Editing a nanobody against HypA

An arginine stands out on the largely hydrophobic strand at the center of this site. The target is the hydrogenase maturation factor HypA from Bacteroidota, and the binder is a 120-residue nanobody. All structures and outcomes here are computed: each edit is assessed from a model of the complex, and nothing is measured.

Target sequence: MKKKHMHELSIAVNIVEIAEEEAKRAGVGEVLEITLEIGSLSGIVREALEFALGEAKKDSVLQNSEIKITEIKAMAKCSSCGNEFEAREVYDPCTKCDNPFSDIISGKDLVVRSIVI

Starting nanobody: QVKLQQSGGGLVQPGGSLRLSCAASESGGIIDRMGWYRQAPGNQRELVATITSGGTTNYADSVKGRFTISRDNAKNTVYLQMNNLEPGDTAVYYCNLVLLRPTGILIFYWGQGTQVTVSS

This is the structural model for those sequences.
Amino acid sequence: MKKKHMHELSIAVNIVEIAEEEAKRAGVGEVLEITLEIGSLSGIVREALEFALGEAKKDSVLQNSEIKITEIKAMAKCSSCGNEFEAREVYDPCTKCDNPFSDIISGKDLVVRSIVI
Amino acid sequence: QVKLQQSGGGLVQPGGSLRLSCAASESGGIIDRMGWYRQAPGNQRELVATITSGGTTNYADSVKGRFTISRDNAKNTVYLQMNNLEPGDTAVYYCNLVLLRPTGILIFYWGQGTQVTVSS
Repeated sequence: MKKKHMHELSIAVNIVEIAEEEAKRAGVGEVLEITLEIGSLSGIVREALEFALGEAKKDSVLQNSEIKITEIKAMAKCSSCGNEFEAREVYDPCTKCDNPFSDIISGKDLVVRSIVI
Repeated sequence: QVKLQQSGGGLVQPGGSLRLSCAASESGGIIDRMGWYRQAPGNQRELVATITSGGTTNYADSVKGRFTISRDNAKNTVYLQMNNLEPGDTAVYYCNLVLLRPTGILIFYWGQGTQVTVSS
């Protein structure tokens, strides 16, 4: 049975693993900064992720790192006119031509954007 | 293992010139861009100039026309030619290397810093 916070904990552990892997490639024991982007359609609760990271980062390369979290608006691209617009729901119609079919091109996921070593 | 080694810098009079260089000891991936930043006492680190792998340059307004960034791809080295220096250019200058991983993650590396002092 999946508890509400286990999703964010799994994500936090994966973020630490990504940082550990990059630190190993660079030959360093600590990362100075990591930047995460949370898409508005990702379903990730920022506060829950911050709590999970606070626990998962202990005794890792992220233990003393600055962790920056940016929330980004999901963007869609109209399949008809190519207009790019903010998608507040998965099936929002195009803001230019009202076409109901578009592709979500960003903002569906959490992304590790950058790491400073 | 990527390491950045900076050289150049020092003390010059206003109107003088300096050339900074920054060599990467090894490239562990695809270089997205290299650049120079500076930090004066009491200020935040600020962008001076960047150059992409394709040769596209970007400059802070305060240095346009006076500073020129260039790179030597064979040596993985970036240069900053600083002409007509002003007291306001006094700062520690940091080389920056941005690597792009196959995962899309940008990895930022910084040089050790070199002092540039413009004083009469």

Numbering runs sequentially along each chain, not by an antibody scheme. The arginine is the target's Arg113, in a strand running from Val112 to Val116 and followed by Ile117. Beside it lies a helix carrying Glu22, Arg25 and Ala26.

The nanobody binds mainly through CDR3. The backbones of its Leu106 and Phe108 hydrogen-bond to the target's backbone, as neighboring strands do in a sheet, while its Ile105, Ile107 and Tyr109 add side-chain contacts. Its Arg101 forms a salt bridge with the target's Glu22, and its framework Gln1 reaches the target's Ala26 and Gly27. Each mutant is made from, and compared with, the working design, meaning the best so far.

1. The I107R mutant ranks far worse. The binder's Ile107 lies between helix and strand, touching the target's Glu22, Ile115 and Ile117, and with arginine there the model finds no reliable placement for the nanobody. A pairing with Glu22 might seem attractive, but a long, charged side chain probably suits the two isoleucines poorly.

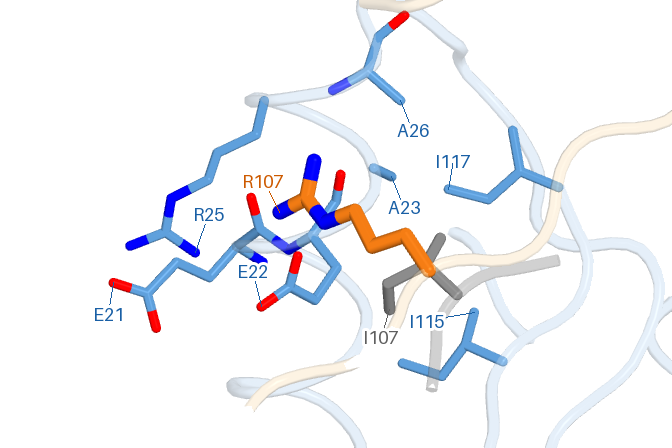
I107R laid onto the earlier design's pose near the target's Glu22, Ile115 and Ile117, with the old side chain gray, the new one orange and target residues blue. The close-ups each come from a single predicted structure, whose polar contacts are dashed; the text counts only contacts that most of the models share.

2. With L106E, the mutant comes out ahead in the prediction and becomes the working design. Leucine and glutamate make the same backbone hydrogen bonds to the target's Arg113 and Ile115. A negative charge near Arg113 may be more welcome than a hydrocarbon side chain, although no salt bridge appears in the model.

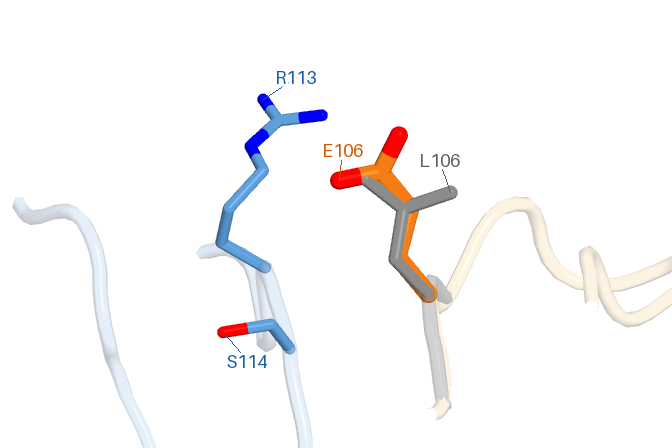
L106E beside the target's Arg113 and Ser114.

3. I107Y is expected to reduce affinity greatly. Where isoleucine nestles against the target's Glu22, Ile115 and Ile117, tyrosine leaves the binding pose uncertain. Its ring offers plenty of nonpolar surface, so the likely trouble is bulk and shape in the space between helix and strand.

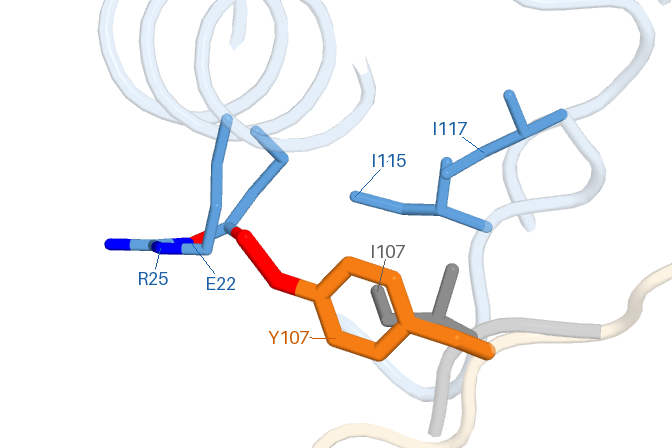
I107Y with the target's Glu22, Arg25, Ile115 and Ile117.

4. Together, I107S and Y109I rank far worse. In the working design, both binder residues touch the target's Ile117, and Ile107 also meets Glu22 and Ile115. The mutant yields no dependable pose. A small, polar serine could leave that hydrophobic patch uncovered, but the two edits cannot be judged separately here.

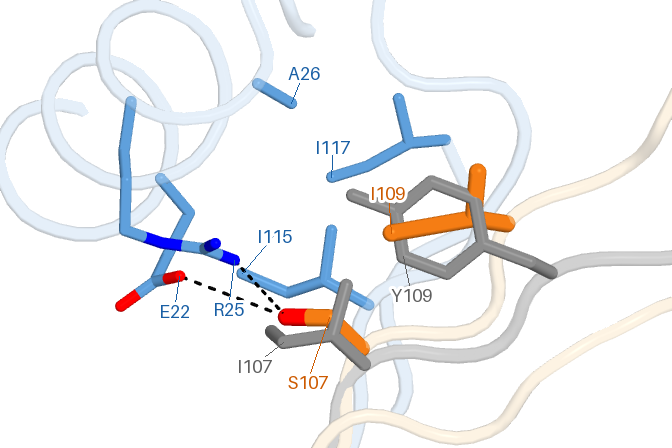
I107S and Y109I near the target's Glu22, Ala26, Ile115 and Ile117.

5. The mutant carrying P102R and I105V ranks better, and both edits join Glu106 in the working design. Binder position 102 has no lasting contact with the target as either proline or arginine. At 105, valine is one carbon smaller than isoleucine yet still touches the target's Val112, Ser114 and Ile115. The contacts do not explain the gain, and neither edit can claim it alone.

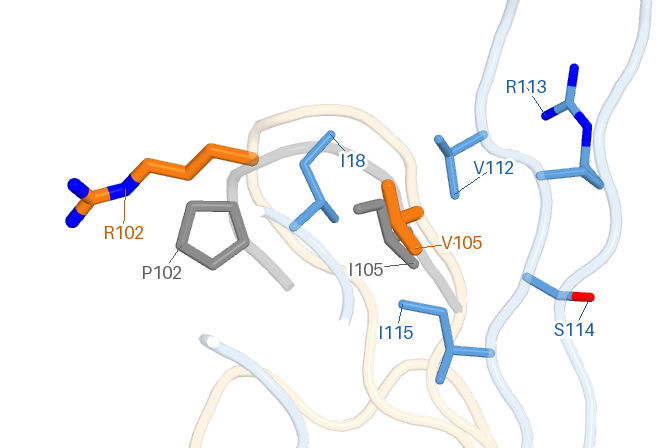
I105V and P102R, with the target's Ile18 and Val112 through Ile115.

6. I107K comes out far behind in the prediction. Isoleucine's fit against the target's Glu22, Ile115 and Ile117 gives way to a complex that cannot be modelled with confidence. As with arginine, the chance of pairing with Glu22 apparently does not pay for putting a charge among nonpolar side chains.

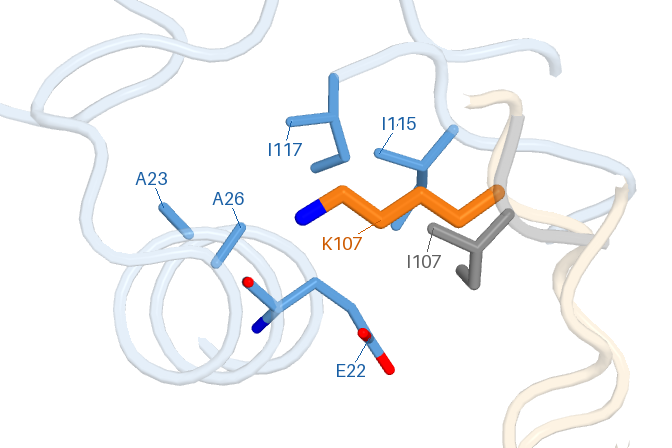
I107K laid onto the earlier design's pose, near the target's Glu22, Ile115 and Ile117.

7. Reversing a charge with E106R is expected to reduce affinity. The backbone bonds to the target's Arg113 and Ile115 survive, but the new arginine brings a positive charge close to Arg113. The binder's Tyr109 also loses contact with the target's Ala26. Repulsion is a plausible contributor, in keeping with the earlier gain from glutamate.

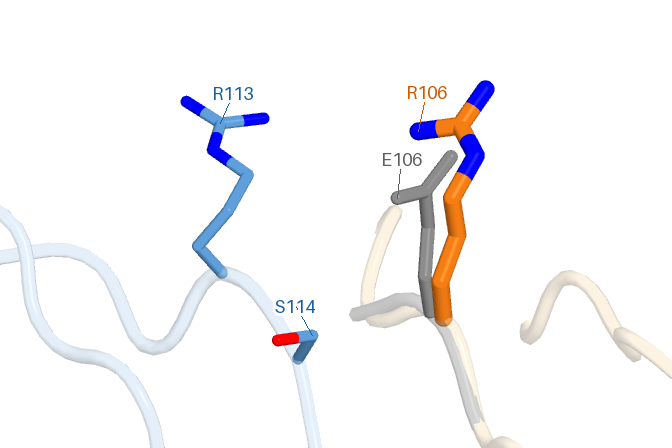
E106R next to the target's Arg113 and Ser114.

8. The G104A mutant ranks far worse. Binder position 104 only grazes the target's Arg113, before and after the methyl group is added, so the contacts give no reason for the drop. Glycine can adopt backbone angles that are costly for other residues, but nothing here shows that this is the cause.

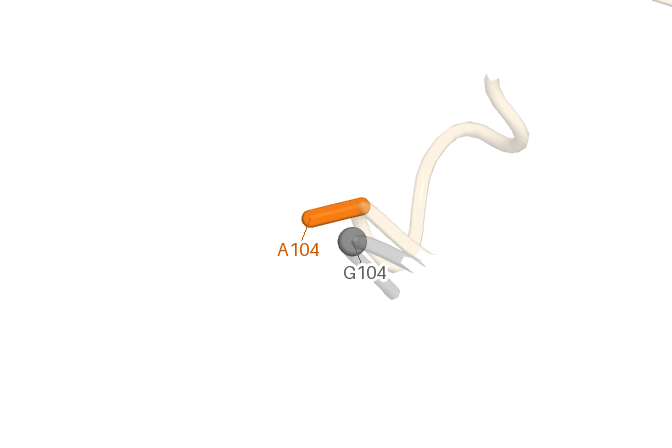
G104A, with no target residue close enough to be drawn.

9. V105I combined with E106L comes out far behind in the prediction. These edits restore two starting residues, leaving Arg102 as the only difference from the original nanobody. Position 105 still touches the target's Val112, Ser114 and Ile115, and 106 keeps its backbone bonds. Losing the acid near the target's Arg113 may matter, though the result applies to the pair. Arg102 evidently cannot sustain the gains by itself.

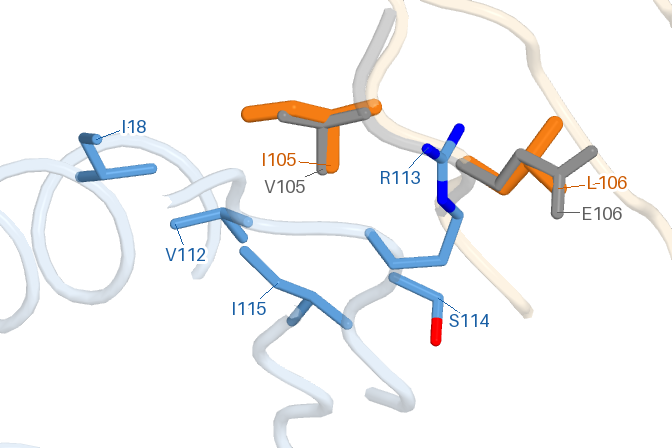
V105I and E106L, with the target's Ile18 and Val112 through Ile115.

10. F108I is expected to enhance affinity, and it enters the working design. Phenylalanine lies across the target's Ser114 and Val116, whereas isoleucine touches only Val116 and keeps the backbone bonds to Ile115 and Ile117. Elsewhere, the binder's Gln1 loses contact with the target's Ala26, and its Val105 with Ser114. Side chains that branch next to the backbone favor an extended strand, so isoleucine may support the pairing while still giving Val116 a nonpolar partner.

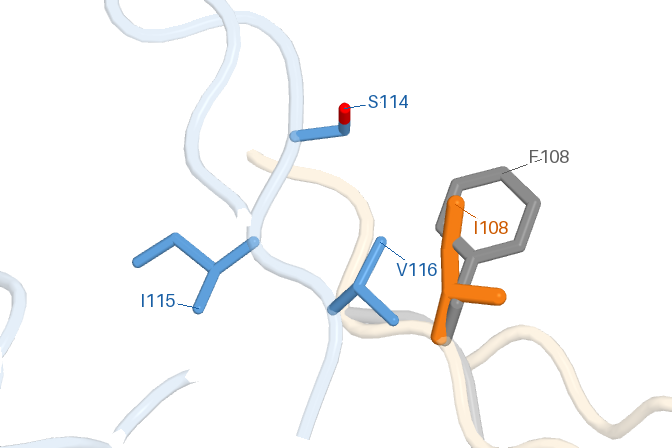
F108I against the target's Ser114, Ile115 and Val116.

11. With E106T, the mutant ranks far worse. The binder's Glu106 now rests against the target's Ser114 as well as bonding to the backbone of Arg113 and Ile115, and threonine preserves all of this. Threonine is a good strand former, but it is short and neutral. Glutamate's charge and reach may both count, since charge alone would not explain so large a loss beside the milder one from arginine.

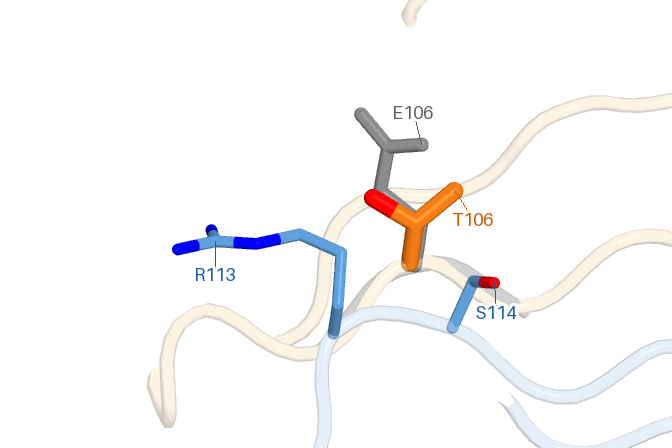
E106T beside the target's Arg113 and Ser114.

12. The pair I107V and I108E is expected to reduce affinity sharply. Valine at 107 still meets the target's Glu22 and Ile117 but no longer reaches Ile115. Glutamate at 108 retains the backbone bonds and the contact with the target's Val116, but sets a charge against that nonpolar side chain. Either edit, or both, could be responsible.

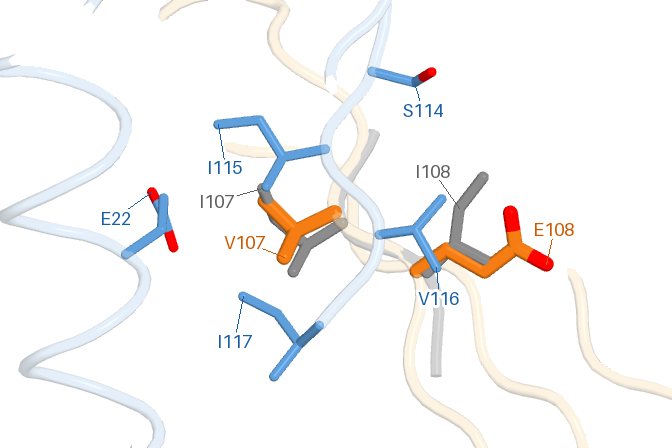
I108E and I107V, with the target's Glu22 and Ser114 through Ile117.

13. Made together, G104A and Y109V come out behind in the prediction. Position 104 again just brushes the target's Arg113. The binder's Tyr109 spans the target's Ala26 and Ile117, while the shorter valine reaches only Ile117. The binder's Val105 regains contact with the target's Ser114. Losing the link to the helix is a possible cost, but this mutant alone cannot divide the effect between its edits.

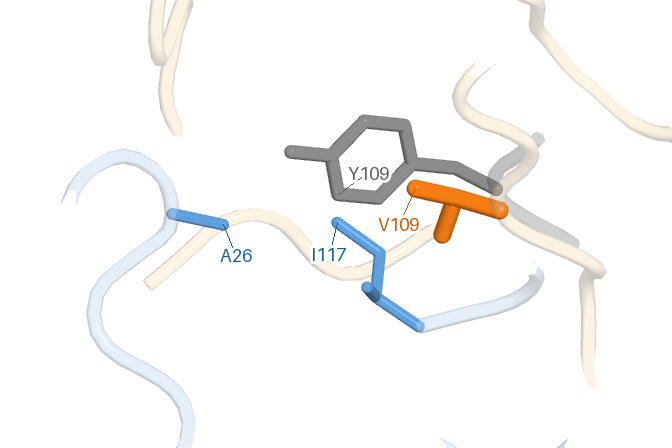
Y109V near the target's Ala26 and Ile117.

14. I107L ranks far worse. Leucine has the same atoms as isoleucine but branches one carbon farther out, and it keeps the target's Glu22 and Ile115 while losing Ile117. Size and hydrophobicity thus seem insufficient. Of the residues tried at 107, only isoleucine is seen to touch both target isoleucines, which suggests that exact shape matters.

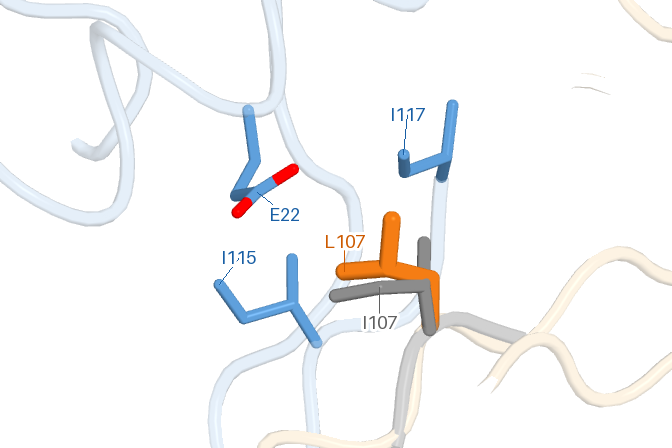
I107L among the target's Glu22, Ile115 and Ile117.

15. The G104Y mutant comes out far behind in the prediction. Glycine's faint contact with the target's Arg113 is replaced by tyrosine lying against Val111. The binder's Arg102 gains a salt bridge to the target's Glu21, while its Val105 loses Ile115. The large ring seems to shift the loop, and the new contacts at the edge may not make up for a poorer fit along the strand.

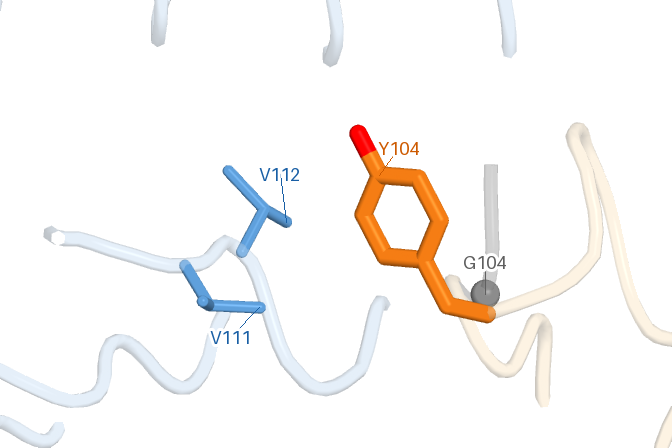
G104Y beside the target's Val111 and Val112.

16. G104A, tried singly again, ranks about the same, and the working design keeps its glycine. Both residues merely skim the target's Arg113. This mutant differs from mutant 8 only in having isoleucine at 108, so the cost of alanine may depend on the rest of the loop or reflect variability in the prediction. The result also points to Y109V as the likelier cause of the loss in mutant 13.

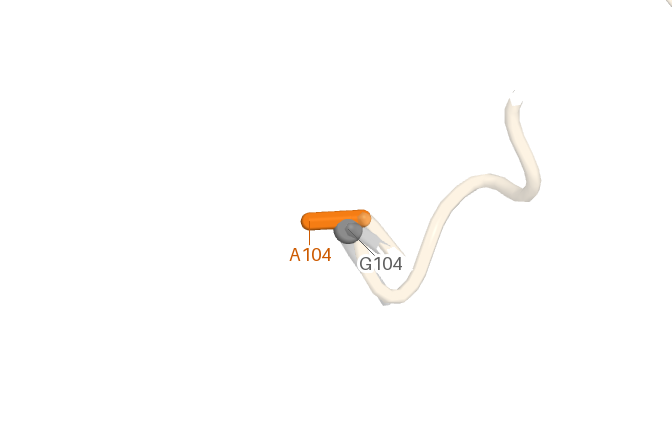
G104A, with no target residue near enough to show.

The best design overall is mutant 10, which carries P102R, I105V, L106E and F108I. It ranks far better than the starting nanobody, and its interface is predicted with confidence.

Final sequence: QVKLQQSGGGLVQPGGSLRLSCAASESGGIIDRMGWYRQAPGNQRELVATITSGGTTNYADSVKGRFTISRDNAKNTVYLQMNNLEPGDTAVYYCNLVLLRRTGVEIIYWGQGTQVTVSS

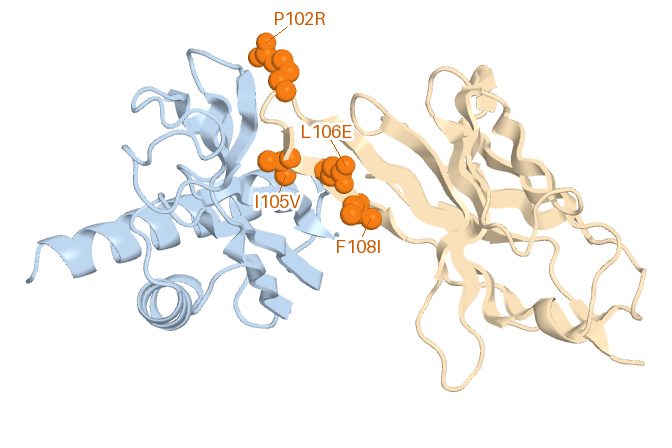
The whole final complex, with the target pale blue, the binder pale orange and side chains that differ from the start as orange spheres.

For this target, the predictions favor a CDR3 that pairs with the strand through the backbone of binder positions 106 and 108. Position 107 is the most demanding, preferring an isoleucine that touches the target's Glu22, Ile115 and Ile117 at once. Position 106 does best with glutamate near the target's Arg113, and 108 with a branched, nonpolar isoleucine against Val116. Tyrosine at 109 appears useful for linking the target's Ala26 and Ile117. Valine at 105 covers the target's Val112 and Ile115, though its benefit is not separated from that of Arg102. The binder's Arg101 keeps its salt bridge to the target's Glu22 but is never tested.

The predictions argue against charged or aromatic residues at 107, and even against leucine there. They also disfavor arginine, threonine or leucine at 106, and a bulky residue at 104, where glycine is the safest choice. Intact backbone hydrogen bonds are not enough: several mutants keep them and still rank worse, so each side chain also needs to suit the target residues beside it.